Mutations in an antibody Fv against HPr

The target was the bacterial phosphocarrier protein HPr.

Target sequence: MVSRIIEITNKSGLHVRPAARLSKAAEHCSSKVEIVYEGTVINAKSLLNIVSKAIAKGTEVELRCTGTNEEEDLEYMAEAFQNLE

Starting Fv, numbered sequentially along each chain: VH: DVQLQESGPSLVKPSQTLSLTCSVTGDSVSNGISSWIRKFPGNRLEYMGYVLSSGYTDYNPSLKSRISITRDTSKNQYYLDLNSVTTEDTATYYCANGGFDYWGQGTLVTVSA VL: DIVLTQSPATLSVTPGNSVSLSCRASQSVSNFLHWYQQKSHESPRLLIKYASERASGIPSRFRGRGRGTRFRLSINSVETEDFGMYFCQQIYDNPVTFGGGTKLEIK

Here is the predicted structure of the unmutated complex.
Amino acid sequence: MVSRIIEITNKSGLHVRPAARLSKAAEHCSSKVEIVYEGTVINAKSLLNIVSKAIAKGTEVELRCTGTNEEEDLEYMAEAFQNLE
Amino acid sequence: DVQLQESGPSLVKPSQTLSLTCSVTGDSVSNGISSWIRKFPGNRLEYMGYVLSSGYTDYNPSLKSRISITRDTSKNQYYLDLNSVTTEDTATYYCANGGFDYWGQGTLVTVSA
Amino acid sequence: DIVLTQSPATLSVTPGNSVSLSCRASQSVSNFLHWYQQKSHESPRLLIKYASERASGIPSRFRGRGRGTRFRLSINSVETEDFGMYFCQQIYDNPVTFGGGTKLEIK
């Protein structure tokens, strides 16, 4: 398992549209992809999980990847966070 | 206040397509996640899938070859099409929002020859 | 698919007494577990979201607890309006799944 702290920088935070883009990106990963926020483990492959906490701009979350390709998947997902509009 | 209401036929013949409409008031289909759930005789609930205002869908794998969920944001409605039905598709069909705090009243659909 | 196992299948109680309903998941669902009540001829009513958060308008006698694979719904001082079916639902992993239900009936 590898992880990285990510600051949410897009204006709307993890609302439906950005959440859908993140869940789609996570589905491309072979790793288990999790977002940890305030002690809650969120399944990043689930749109319903991502939107559940209404995570706002300026929030820090832990991006966690577990699997054979965990290091590559972490970089891929970190880039996906940076490209949210 | 958000309200959902299912509509469509109550009887469908085997091999036909089951088509239902969910009409939404008090919220916009354009801003949310629009889902369908069904309840079989014997109290088993099955999540069928959702559609986003963009048209993106996610379906229960058990249904993916037969299901289509679509929306019309201008009418504030979304739709279920289930192809090639059998008597095993007899159920009460519900629409619900993504948070599952608002459900329609449900509509019983019987599949019978 | 994540299987949710509810127990008991039927629970008989005298109004005024307290009960606890169980939902067990085949693998961790974090806190992404909801509880519903469904009375005859009605749609499901969301009671508890995210394991422990009461939905809007739900009386305080309903309380949820649990995380991971083991969850409980408690009803303190059961009222006659509380009889009916209770379902748990996980939204952690696709597809979303429901438990088989617990019927709460008058003793």
């Amino acid at each position: 398992m590898v992880s990285r702290i990510i600051e949410i920088t897009n204006k709307s935070g993890l609302h439906v549209r950005p959440a859908a883009r993140l869940s789609k990106a996570a589905e491309h990963c072979s790793s288990k992809v999790e977002i940890v926020y305030e002690g809650t483990v969120i399944n990043a492959k689930s749109l319903l999980n991502i939107v559940s906490k209404a995570i706002a701009k300026g929030t820090e979350v832990e991006l966690r990847c577990t699997g054979t390709n965990e290091e590559e998947d972490l970089e891929y997902m970190a880039e996906a966070f940076q490209n949210l509009e | 206040d958000v309200q959902l209401q299912e509509s469509g036929p109550s009887l469908v013949k085997p091999s036909q397509t089951l088509s239902l409409t969910c009409s939404v008031t008090g919220d916009s289909v354009s801003n949310g996640i629009s889902s369908w759930i069904r309840k079989f005789p014997g109290n088993r609930l099955e999540y069928m899938g959702y559609v986003l205002s963009s048209g993106y869908t996610d379906y229960n794998p058990s249904l993916k070859s037969r299901i289509s969920i679509t929306r019309d944001t201008s009418k504030n409605q979304y739709y279920l099409d289930l192809n090639s039905v059998t008597t095993e598709d007899t159920a009460t069909y519900y629409c619900a929002n993504g948070g599952f705090d608002y459900w329609g009243q449900g509509t019983l659909v019987t599949v019978s020859a | 698919d994540i299987v949710l196992t509810q127990s008991p299948a039927t629970l008989s109680v005298t109004p005024g007494n307290s009960v606890s309903l169980s939902c067990r998941a085949s693998q961790s669902v974090s806190n992404f577990l909801h509880w519903y009540q469904q009375k005859s001829h009605e749609s499901p009513r969301l009671l508890i979201k995210y394991a422990s958060e009461r939905a809007s308008g739900i009386p305080s006698r309903f309380r949820g607890r649990g995380r991971g694979t083991r969850f409980r719904l408690s009803i303190n001082s059961v009222e006659t309006e509380d009889f009916g079916m209770y379902f748990c639902q996980q939204i952690y992993d696709n597809p979303v799944t429901f438990g088989g239900g617990t019927k709460l009936e008058i003793k």

Structures and outcomes alike were computed rather than measured, with each effect drawn from a comparison of predicted interfaces.

Trial 1. Heavy-chain Y50M (CDR-H2) and G98W (CDR-H3) were made in the starting design, the first parent. Y50 had rested against target L47, and G98 had only grazed target L48. The pair was expected to reduce affinity and was dropped. W98 reached target L48 and V51, but M50 shifted to L48, and heavy-chain I33 lost both leucines. The added bulk may have displaced existing hydrophobic packing.

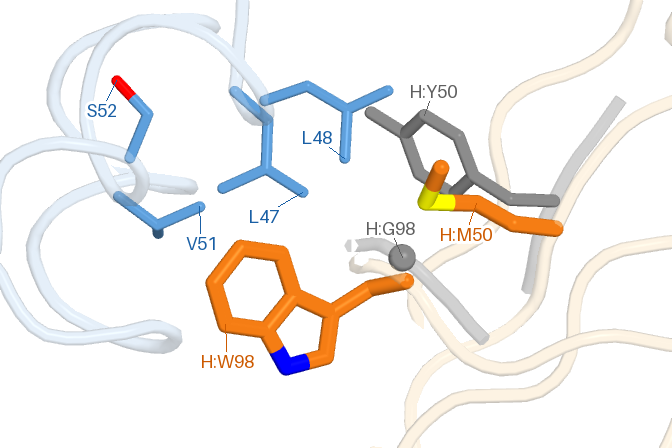
Heavy-chain G98W and Y50M near target L47, L48, V51 and S52, with old side chains gray, new ones orange and target residues blue. The close-ups each come from a single predicted structure, whose polar contacts are dashed; some don't hold up in repeat predictions, and the text doesn't count them.

Trial 2. Heavy-chain S30G and I33L both fell in CDR-H1. S30 had no lasting target contact, while I33 lay against target L47 and L48. A large loss of affinity was expected, and the parent was retained. The variant could not be placed on the target with confidence. Isoleucine's branching may matter here, or glycine may have loosened the loop.

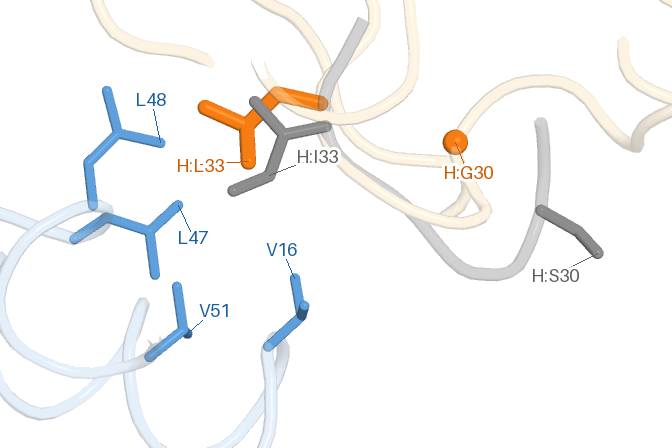
Heavy-chain I33L and S30G with target V16, L47, L48 and V51.

Trial 3. Heavy-chain I33K was paired with light-chain Y92R (CDR-L3). I33 had covered target L47 and L48; Y92 had hydrogen-bonded to target E34 and, through its backbone, to target N43, which it also leaned against. These mutations were expected to reduce affinity sharply and were discarded. No reliable pose emerged. Burying a charge against leucines was plausibly costly, though losing the tyrosine may also have contributed.

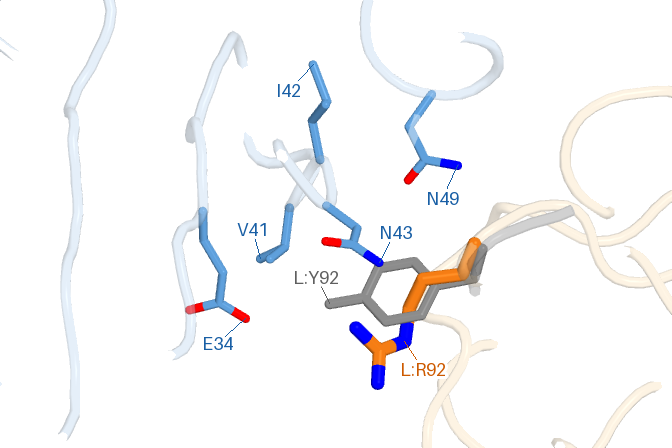
Light-chain Y92R, laid onto the earlier design's pose, with target E34, V41, I42, N43 and N49.

Trial 4. Heavy-chain G32P (CDR-H1) accompanied light-chain Y50Q (CDR-L2). G32 had made no steady contact, and Y50 had sat against target S52. Together they were expected to enhance affinity, and the variant became the parent. P32 met target V16, while Q50 lay along target K53 and hydrogen-bonded to it and to the S52 backbone. Heavy-chain I33 traded target L47 for V16, and light-chain Y92 lost its bond to target E34. A flexible amide probably suited this polar helix end better than a ring.

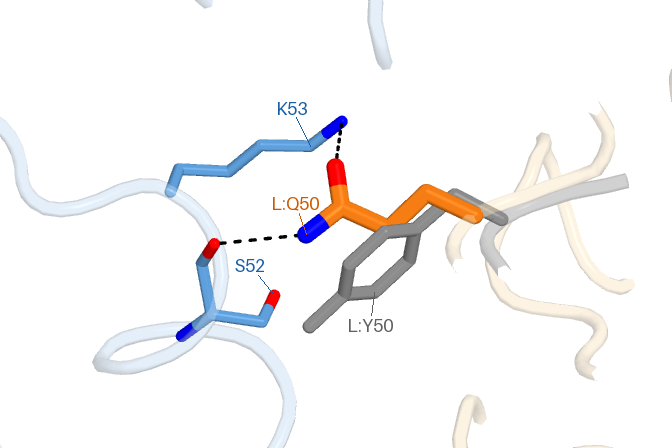
Light-chain Y50Q beside target S52 and K53.

Trial 5. Heavy-chain P32L replaced the proline that touched target V16. Affinity was expected to stay about the same, so P32 remained. L32 found no steady partner; heavy-chain I33 regained target L47, and heavy-chain Y50 lost target L48. The proline's contact therefore seemed dispensable, or was offset by this rearrangement.

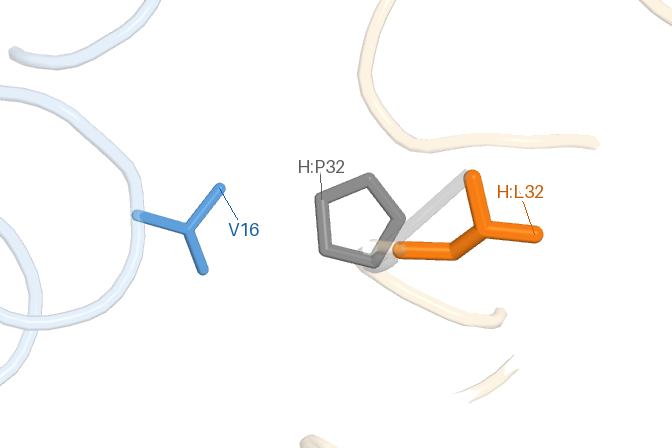
Heavy-chain P32L with target V16.

Trial 6. Light-chain N31D (CDR-L1) altered an asparagine that hydrogen-bonded to target K53. The mutation was expected to enhance affinity and was carried forward. D31 formed a salt bridge with K53 and a hydrogen bond to target T40. A carboxylate complements lysine and can accept a bond from threonine, which may have helped in this parent.

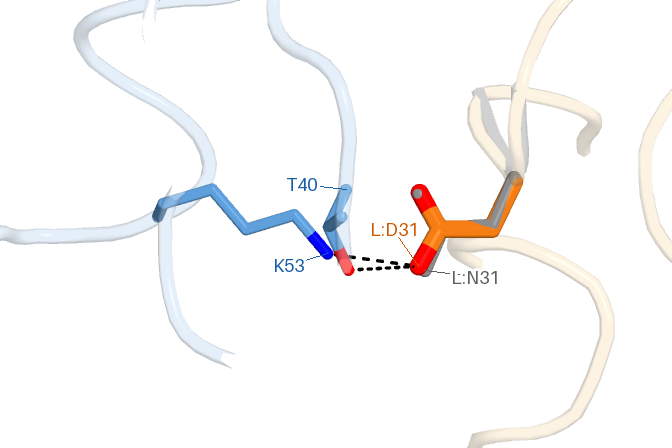
Light-chain N31D with target T40 and K53.

Trial 7. Heavy-chain Y50V was combined with light-chain F32E (CDR-L1) and I91Y (CDR-L3). Y50 had contacted target L47 and L48, and F32 had spanned target T40, I42, N49 and K53. I91 had touched target L48 and made a backbone hydrogen bond to N49. Expected affinity fell steeply, and the parent stood. The model found no dependable pose. Shrinking one ring, replacing another with a charge and adding a third could each have disrupted the packing.

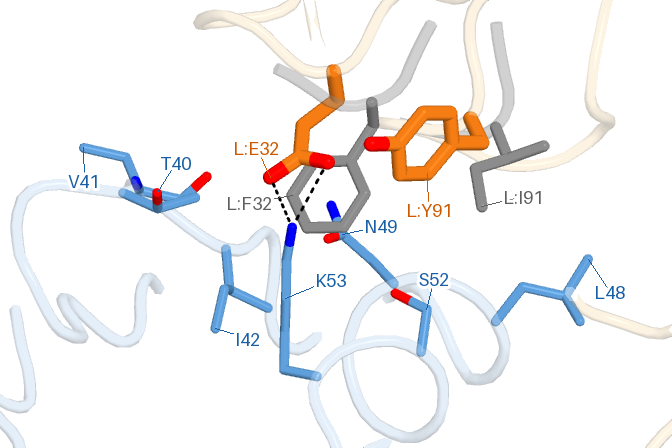
Light-chain F32E and I91Y with target T40, V41, I42, L48, N49, S52 and K53.

Trial 8. Light-chain Q50Y restored the original tyrosine in place of the glutamine bonded to target K53 and the S52 backbone. The reversion was expected to reduce affinity, so Q50 was kept. Y50 merely rested on S52, and new hydrogen bonds from light-chain Y92 to target E34 and N49 did not compensate. This isolated position 50 and suggested that the glutamine's bonds had contributed in trial 4.

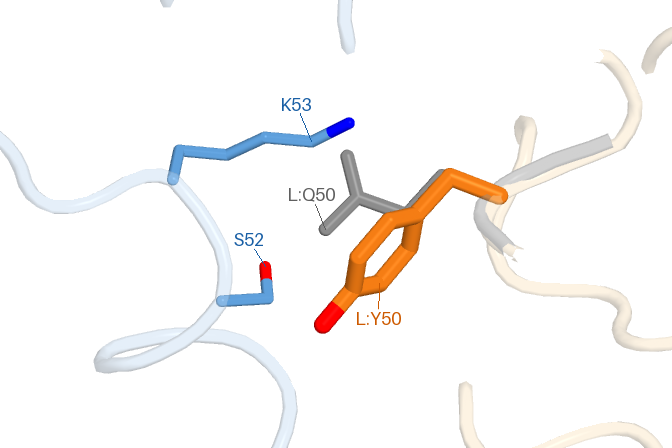
Light-chain Q50Y beside target S52 and K53.

Trial 9. Light-chain F32L exchanged the ring lying across target T40, I42, N49 and K53 for an aliphatic side chain. This single mutation was expected to reduce affinity greatly and was rejected. The complex could no longer be modelled confidently. Hydrophobicity alone was apparently insufficient: a broad, flat ring seemed necessary to bridge the target's strand and helix, which could also account for trial 7.

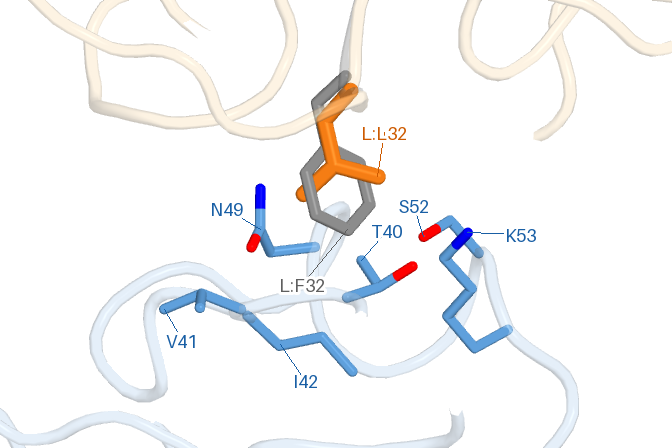
Light-chain F32L with target T40, V41, I42, N49, S52 and K53.

Trial 10. Heavy-chain G55E (CDR-H2) and light-chain N94S (CDR-L3) changed two residues without steady target contacts. An enhancement of affinity was expected, and both entered the parent. E55 only brushed target K24, and S94 still lacked a partner. Heavy-chain Y56 gained target A20 and light-chain Y92 a backbone bond to target N49, while heavy-chain I33 and L52 lost target V16 and L47, respectively. Attraction to K24 or a loop shift may have helped, but the contacts gave no clear explanation.

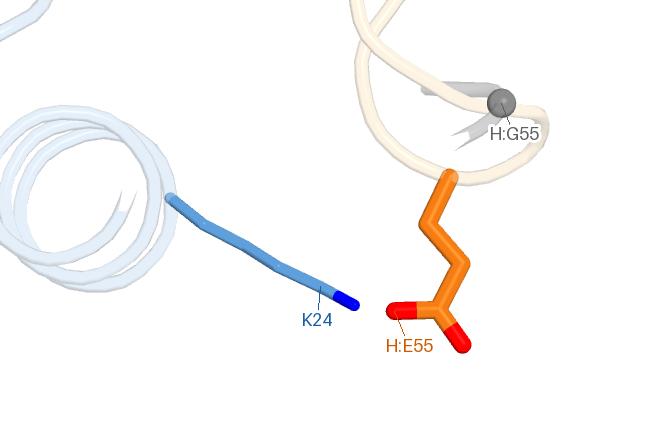
Heavy-chain G55E near target K24, with the old binder laid onto the new pose.

Trial 11. Light-chain D31T replaced the aspartate that formed a salt bridge with target K53. No appreciable change in affinity was expected, and D31 stayed. T31 made only glancing contact with target T40 and K53, while heavy-chain I33 recovered target V16. The salt bridge appeared to add little in this parent.

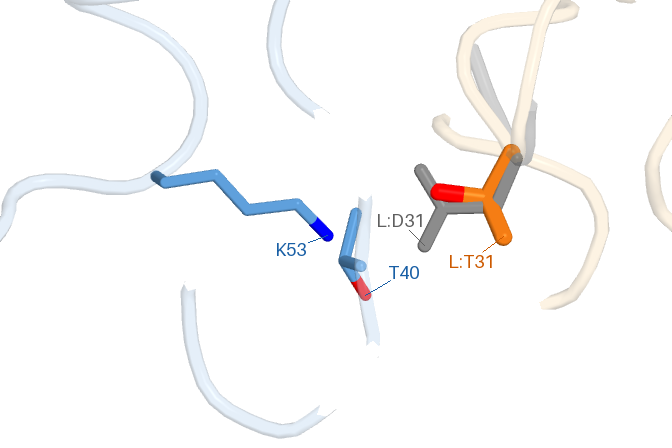
Light-chain D31T with target T40 and K53.

Trial 12. Light-chain S30M (CDR-L1) replaced a serine that touched target V41 and hydrogen-bonded to its backbone. The mutation was expected to reduce affinity severely and was not kept. M30 still contacted V41, but the hydrogen bond was gone. This strand edge probably needed a small polar partner, which a long, nonpolar side chain could not supply.

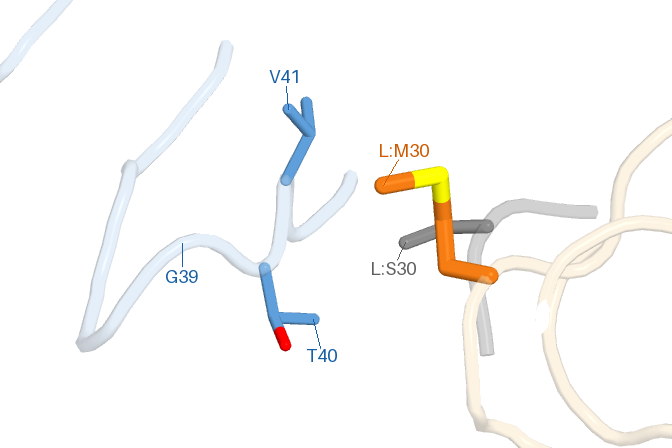
Light-chain S30M with target G39, T40 and V41.

Trial 13. Heavy-chain P32F was tested with light-chain I91Q. P32 had touched target V16, and I91 target L48. Lower affinity was expected, leaving the parent unchanged. F32 made no lasting contact. Q91 kept L48 and gained a backbone bond to target N49, while light-chain Y92 lost its own. Since leaving V16 had been tolerated in trial 5, a polar amide against L48 was a plausible cause, although the mutations were not separated.

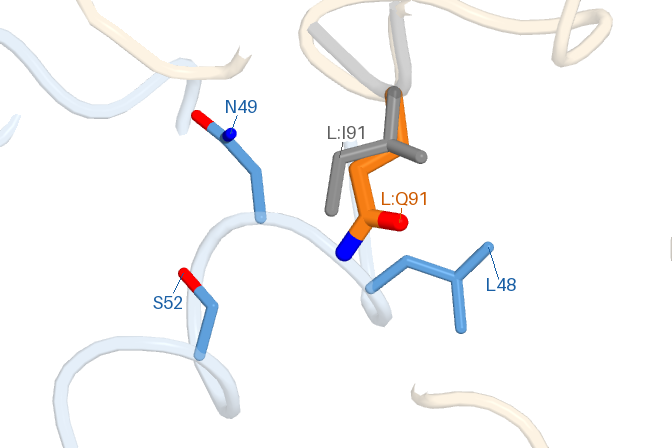
Light-chain I91Q with target L48, N49 and S52.

Trial 14. Heavy-chain Y50L and Y56L swapped two CDR-H2 tyrosines for leucines. Y50 had covered target L47 and L48, and Y56 target A20 and K24. The combination was expected to reduce affinity and was set aside. L50 retained only L48, and L56 only A20. The smaller side chains probably covered too little of the two helices; methionine at position 50 had likewise lost L47.

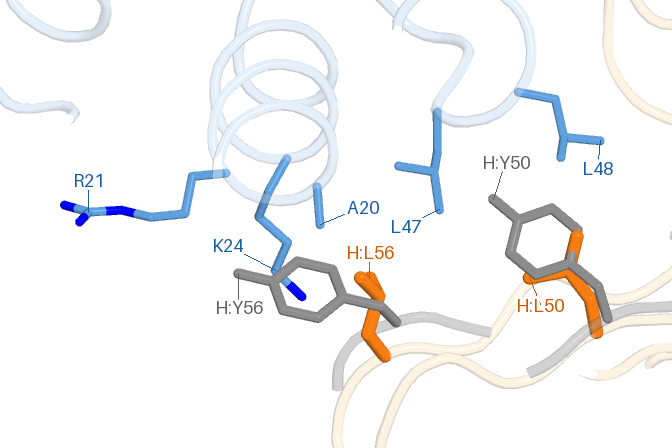
Heavy-chain Y56L and Y50L with target A20, R21, K24, L47 and L48.

Trial 15. Light-chain D31N returned the residue paired with target K53 to asparagine. Expected affinity was essentially unchanged, and the parent kept D31. N31 replaced the salt bridge with a hydrogen bond to K53. Taken with trials 6 and 11, this suggested that any advantage of the charge depended on the surrounding design.

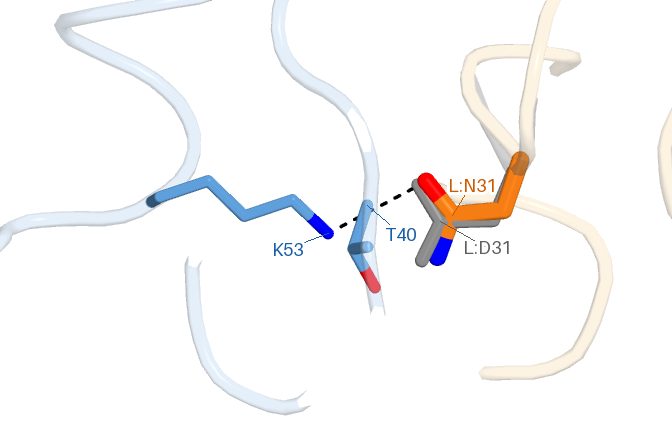
Light-chain D31N with target T40 and K53.

Trial 16. Heavy-chain S53D (CDR-H2) and G99L (CDR-H3) were joined by light-chain D93G (CDR-L3). S53 and G99 had no steady contacts, and D93 by then only skimmed target N43. The set was expected to enhance affinity and formed the new parent. D53 made a salt bridge with target R17, L99 settled against target V51 and S52, and G93 remained marginal to N43. Light-chain F32 lost target T40, and light-chain Y92 its bond to target N49. Charge pairing and added nonpolar packing could both have helped, but neither was isolated.

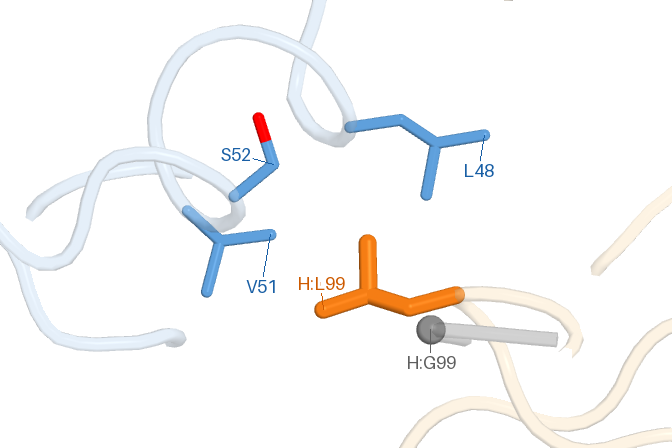
Heavy-chain G99L with target L48, V51 and S52.

Trial 17. Heavy-chain I33T was made with light-chain Y92M. I33 had lain against target V16 and L47, while Y92 touched target N43 and bonded to it through its backbone. A large reduction in affinity was expected, and neither mutation was adopted. M92 preserved both N43 contacts, whereas T33 lost V16 and scarcely reached L47. That pointed to the smaller, more polar threonine, without clearing the methionine.

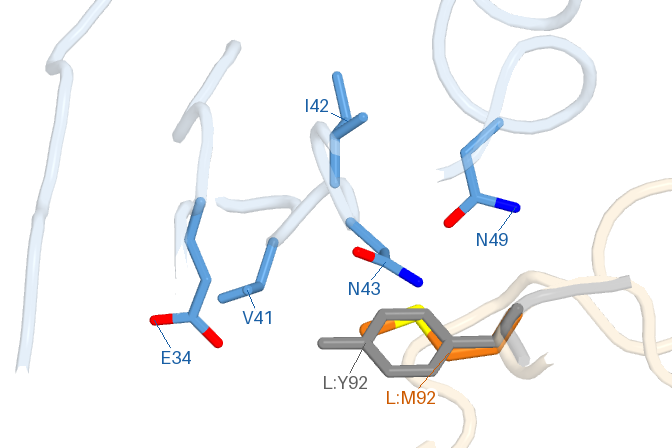
Light-chain Y92M with target E34, V41, I42, N43 and N49.

The best design came from trial 16. It carried heavy-chain G32P, S53D, G55E and G99L and light-chain N31D, Y50Q, D93G and N94S. Its interface was confidently modelled, and its expected affinity was far above that of the starting design.

Final Fv: VH: DVQLQESGPSLVKPSQTLSLTCSVTGDSVSNPISSWIRKFPGNRLEYMGYVLDSEYTDYNPSLKSRISITRDTSKNQYYLDLNSVTTEDTATYYCANGLFDYWGQGTLVTVSA VL: DIVLTQSPATLSVTPGNSVSLSCRASQSVSDFLHWYQQKSHESPRLLIKQASERASGIPSRFRGRGRGTRFRLSINSVETEDFGMYFCQQIYGSPVTFGGGTKLEIK

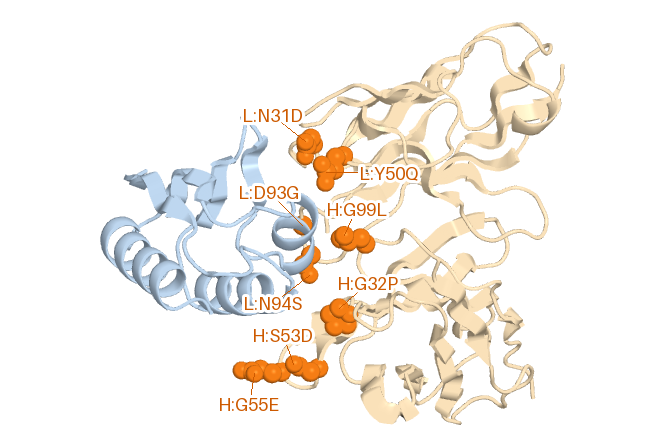
The final complex, with the target pale blue, the binder pale orange and side chains that differ from the start as orange spheres.

The predictions favored nonpolar cover over the target's helical V16, L47, L48 and V51, supplied by heavy-chain I33, Y50, L52 and L99 and light-chain I91. Single mutations gave the clearest evidence for three light-chain needs: a small hydrogen-bonding residue at 30 for the target V41 backbone, an aromatic ring at 32 across target I42, N49 and K53, and an amide at 50 for target S52 and K53. Light-chain Y92 held target N43, and heavy-chain Y56 covered target A20 and K24.

Acidic residues near target R17, K24 and K53 accompanied predicted gains, although light-chain 31 also tolerated neutral polar residues, and heavy-chain 32 accepted leucine. The predictions argued against a long nonpolar residue at light-chain 30 and against losing the ring at light-chain 32. On evidence from combined mutations only, they also disfavored replacing heavy-chain I33, shrinking the CDR-H2 tyrosines, or placing polar or charged groups against the target's leucines.